User: The target is rhamnose mutarotase from Pleosporales: MSSKGLWQPKQPDSASMNKTNQGPRRIGQWLYLRPEKIEEYKKCHAAVWPEVLAQIADSNVKDYSIFLSMHPRPTLFASFKYVGHKFDEDMARMAANPKVQEWWRMTDGMQESPVDGAVGSASGPGWWGQTEEVFYVE

The starting binder is a nanobody: QVQLVESGGALVQPGGSLRLSCAASGFTVSDNDMRWYRQAPGKEREWVAGMYLIGGGTSYEDSVKGRFTISRDDARNTVYLQMNSLKPEDTAVYYCNVQIGKQYWGQGTQVTVSS

Where does it sit?

Model: Mostly on the target's loops, around V115, D116, G124, P125 and G129 to E132. Its CDR2 also reaches the target's hydrophobic F80, F87 and M91, and its CDR1 meets target R25. Numbering is sequential along each chain, with no antibody scheme. All structures and outcomes here are computed, not measured.

User: Say we put D33S+I54V+Q99Y into the binder. Gain, loss, or no real change?

Model: A large predicted loss, so the starting design remains the parent, the best design so far. In it, binder D33 and Q99 hydrogen-bond with target Q130, while binder I54 rests against target F80 and M91. The variant cannot be placed reliably, and no single change can be blamed.

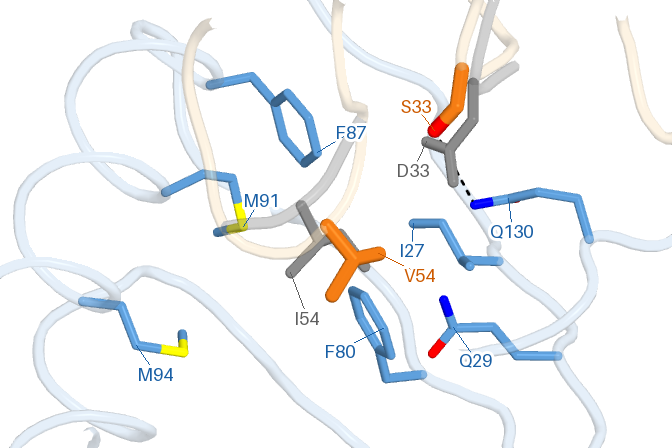
I54V and D33S near target F80, M91 and Q130, with old side chains gray, new ones orange and target residues blue. The close-ups each come from a single predicted structure, whose polar contacts are dashed; the description keeps to bonds found in a majority of the models.

User: Were the binder to carry D31V+Q99R+G101R, how would it fare?

Model: Likely far worse than the parent, which stays. Valine cannot form the salt bridge that binder D31 makes with target R25, and two long, charged side chains arrive where CDR3 bonds to the backbone of target Q130. Either could hurt, but there is no trustworthy structure to check.

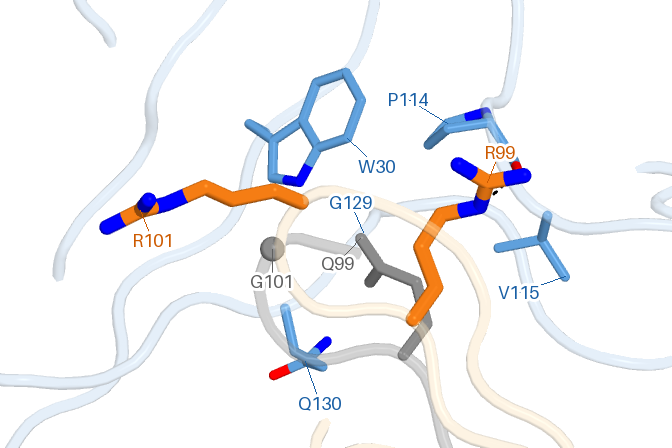
Q99R and G101R beside target W30, P114 and Q130.

User: Is R35I+Q103I expected to keep, gain or lose binding?

Model: It is expected to lose a great deal, and is dropped. Binder R35 lies against target V115 and P125 and hydrogen-bonds to the P125 backbone, whereas binder Q103 only grazes the target. An isoleucine side chain cannot make that bond, so R35I is the likelier cause, though the variant's placement is uncertain.

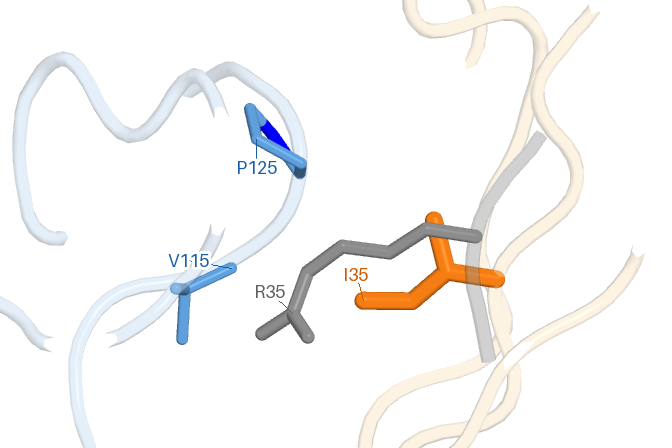
R35I beside target V115 and P125.

User: Say the next step is S30Y. Gain, loss, or neither?

Model: A predicted gain. Binder S30, in CDR1, hardly reaches target T20 and R25. Tyrosine lies against both and hydrogen-bonds with target N21 and R25. Its long ring and polar tip seem to span a gap that serine leaves open. S30Y joins the parent.

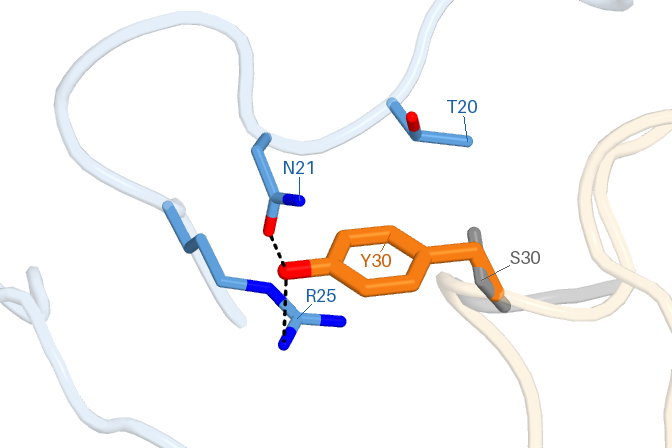
S30Y beside target T20, N21 and R25.

User: How would N32Y+Y52N fare against that parent?

Model: Likely better, and both changes carry forward. Binder Y32 keeps the asparagine's contact with target Q130 and adds a hydrogen bond to the T131 backbone. The smaller binder N52 lets go of target P125 but still bonds to the G124 backbone. Binder D31 also loses a bond to target Q130. This step alone cannot say which change helps.

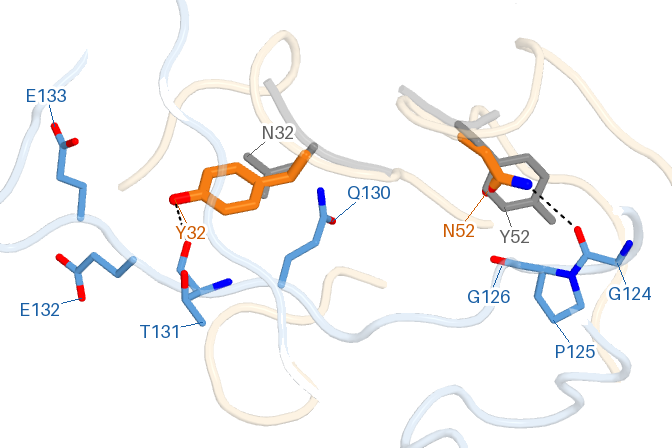
Y52N and N32Y with target G124, P125, Q130 and T131.

User: Should G101R alone keep, gain or lose binding?

Model: It is predicted to lose binding, so glycine stays. The arginine forms a salt bridge with target E132, but the backbone-to-backbone hydrogen bond between binder G101 and target Q130 disappears, as does binder Q99's contact with target W30. The new charge pair apparently does not repay the disturbance to CDR3.

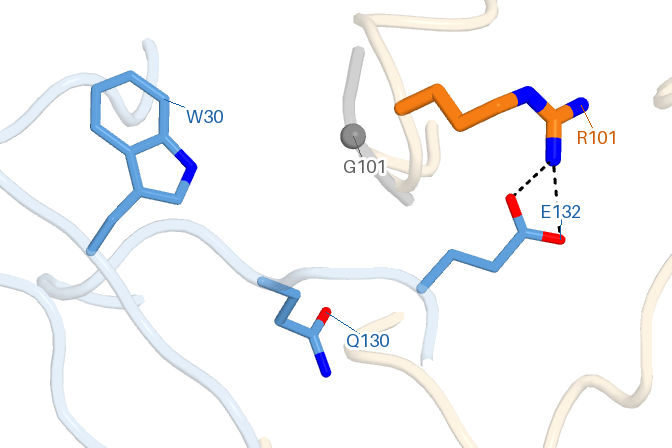
G101R near target W30, Q130 and E132.

User: Suppose we introduce R35V+I54L+Q99W. Gain, loss, or no real change?

Model: A large predicted loss, with no dependable placement, so the parent stands. All three binder positions touch the target in the parent: R35 at V115 and P125, I54 at F80, and Q99 at W30, P114, G129 and Q130. Replacing R35 again accompanies a collapse, but its share is not isolated.

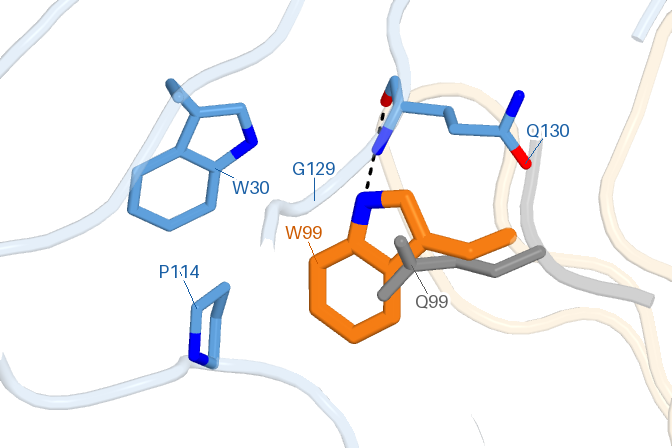
Q99W, one of the three changes, among target W30, P114, G129 and Q130.

User: Were the binder to carry Y30S+L53R, how would it compare?

Model: Likely far worse, and neither change is kept. Serine gives up binder Y30's packing and hydrogen bonds with target R25. Binder R53 still touches target F87, but puts a charge where leucine offers a hydrophobic match. The earlier gain from S30Y suggests that its reversal explains part of the drop.

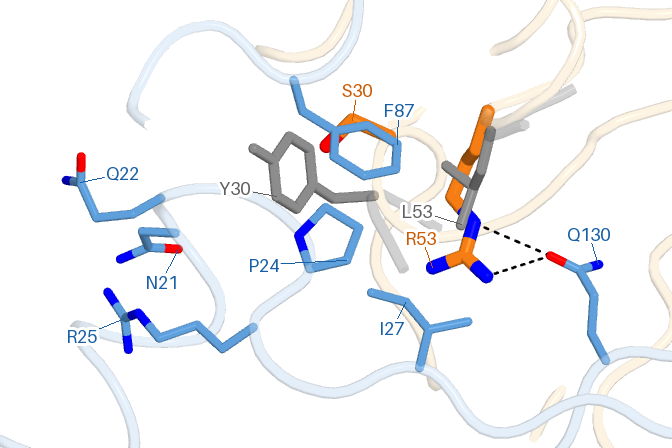
L53R and Y30S near target N21, R25 and F87.

User: Is Q99W by itself expected to keep, gain or lose binding?

Model: Expect a loss, leaving the parent as it is. Tryptophan still touches target W30, P114 and G129 and bonds to the Q130 backbone. However, binder positions 99 and 103 both lose their hydrogen bonds to the target's P114 backbone. The ring may be too bulky here, and new polar contacts elsewhere do not make up the difference.

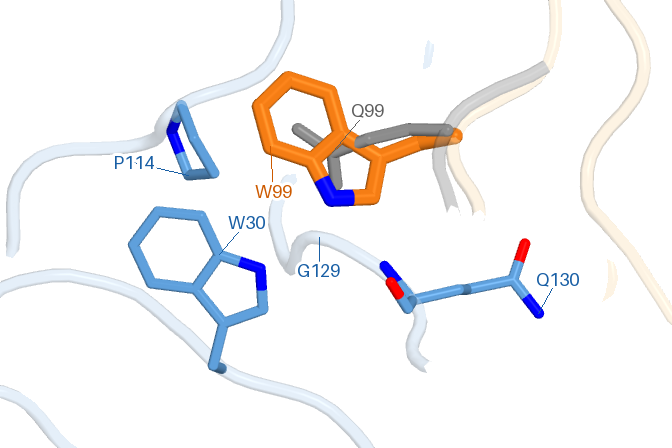
Q99W among target W30, P114, G129 and Q130.

User: Say we make Y32A. Gain, loss, or neither?

Model: No real change is predicted, and Y32 stays. Alanine only brushes target Q130 and loses the bond to T131, while binder D31 regains its bond to target Q130. The ring appears dispensable, which hints that Y52N matters more in the earlier pair.

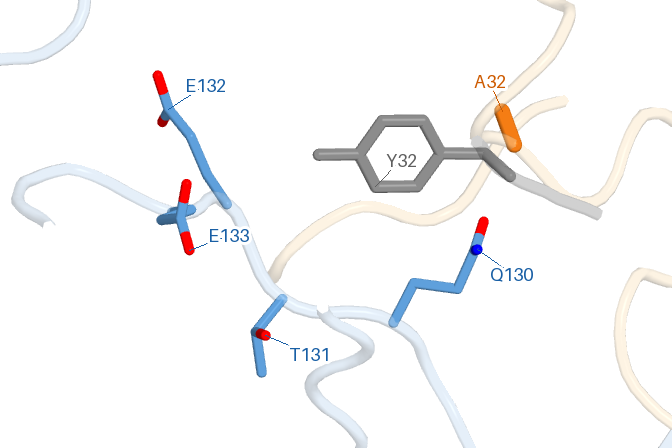
Y32A beside target Q130 to E133.

User: How would a binder with G101I fare?

Model: Likely on par with the parent, which keeps its glycine. Isoleucine preserves the backbone bond to target Q130 and adds contact with T131, to no evident benefit. Set beside G101R, this suggests that a side chain is tolerated as long as the backbone pairing survives.

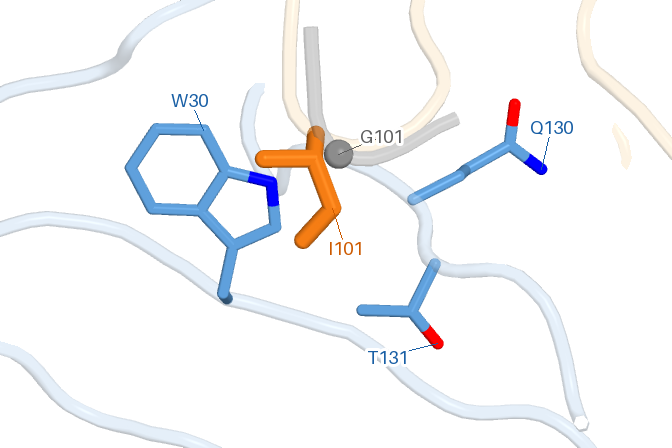
G101I near target W30, Q130 and T131.

User: Would F27K+I100Y+G101S keep, gain or lose binding?

Model: It is predicted to lose binding and is set aside. Binder K27 forms a salt bridge with target E132, where phenylalanine has no lasting contact, and binder Y100 adds a backbone bond to E132 while still lying against it. But binder S101 loses the pairing with target Q130, and binder Y30, Y32 and Q99 each lose a contact. Gaining E132 at the expense of Q130 again looks like a poor trade.

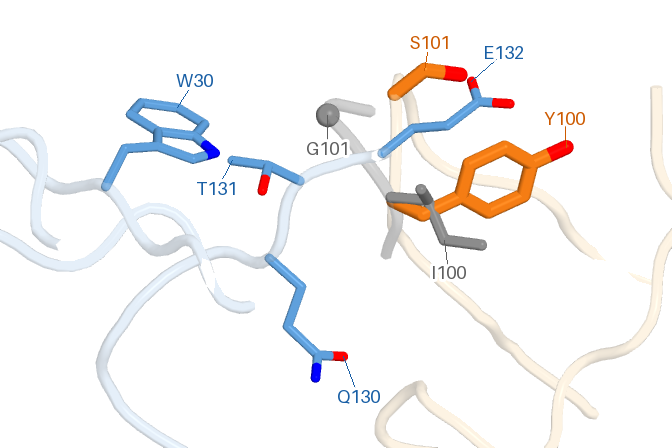
I100Y and G101S near target Q130, T131 and E132.

User: Say we engineer in D31S+N52Y+Q99Y. Gain, loss, or no real change?

Model: A predicted loss, so the parent holds. Binder position 31 is marginal before and after, and Y52 recovers contact with target P125. Binder Y99 hydrogen-bonds to target W30 but loses glutamine's bonds to the P114 and Q130 backbones. That resembles Q99W, although the other two changes may contribute.

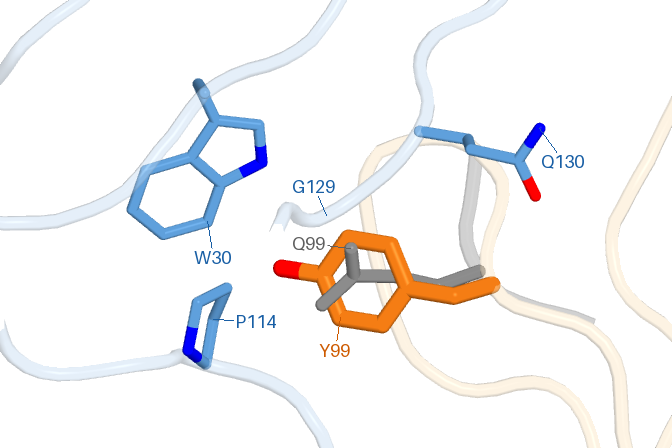
Q99Y among target W30, P114, G129 and Q130.

User: Were the binder to carry S59A+Q99L+Q103S, how would it fare?

Model: Likely better, and all three enter the parent. Binder L99 nestles against target P114, V115 and G129 and pairs backbone to backbone with Q130. Binder A59 and S103 give up hydrogen bonds to target G124 and P114 respectively, while binder T28 gains contact with target M17 and binder D31 bonds to target Q130. Leucine plausibly suits the nonpolar proline and valine, but the credit belongs to the set.

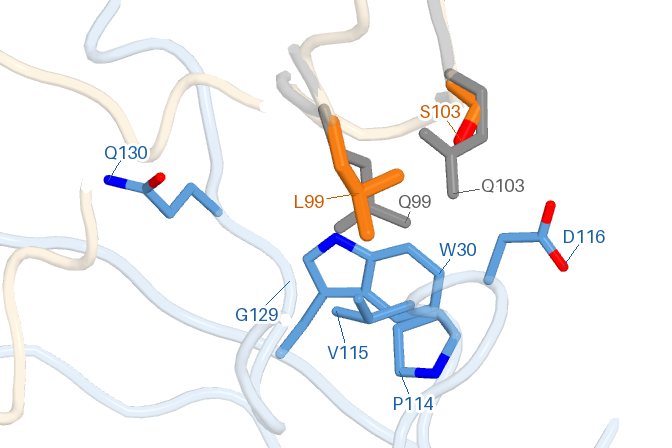
Q99L and Q103S near target P114, V115, G129 and Q130.

User: Is G101T expected to keep, gain or lose binding?

Model: It is expected to keep it, and the parent is unchanged. Threonine makes the same backbone bond to target Q130 as glycine and adds nothing else, consistent with the main chain doing the work here.

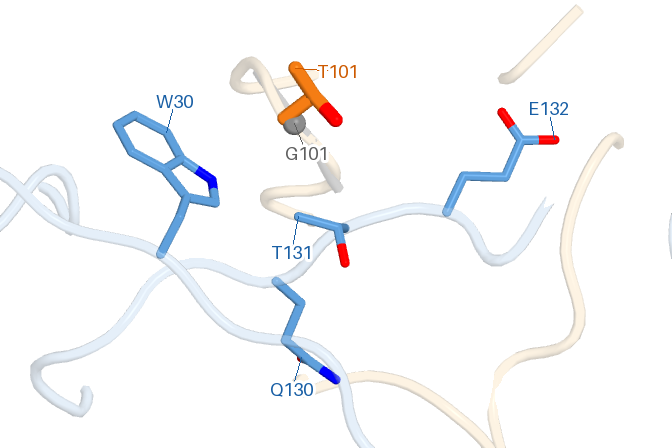
G101T near target W30, Q130, T131 and E132.

User: Which design is best overall?

Model: The one carrying S30Y+N32Y+Y52N+S59A+Q99L+Q103S, predicted to be far better than the start, with a confidently modelled interface: QVQLVESGGALVQPGGSLRLSCAASGFTVYDYDMRWYRQAPGKEREWVAGMNLIGGGTAYEDSVKGRFTISRDDARNTVYLQMNSLKPEDTAVYYCNVLIGKSYWGQGTQVTVSS

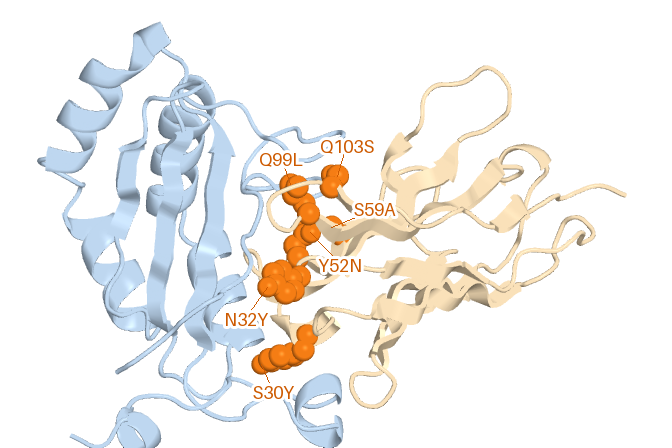
The whole final complex, target pale blue and binder pale orange, with side chains that differ from the start as orange spheres.

User: What does this target want from a binder?

Model: The predictions favor backbone pairing with target Q130, through binder positions 99 and 101, supported by D31 and D33. Glycine, isoleucine and threonine all serve at 101. The clearest single gain is tyrosine at binder position 30, reaching target T20, N21 and R25. Leucine at 99 and asparagine at 52 are favored within combinations, while 32 needs no ring.

Around that core, the best design keeps binder R35 and W47 on target P125, binder Y37, R45 and W105 around target D116, and the hydrophobic binder L53 and I54 against target F87 and W104. None of these is tested alone.

The predictions argue against bulky aromatics at 99, arginine at 101, and salt bridges to target E132 that come at the cost of the Q130 pairing. On the weaker evidence of combined changes, they also discourage replacing R35 with a branched hydrophobic residue or putting arginine at 53.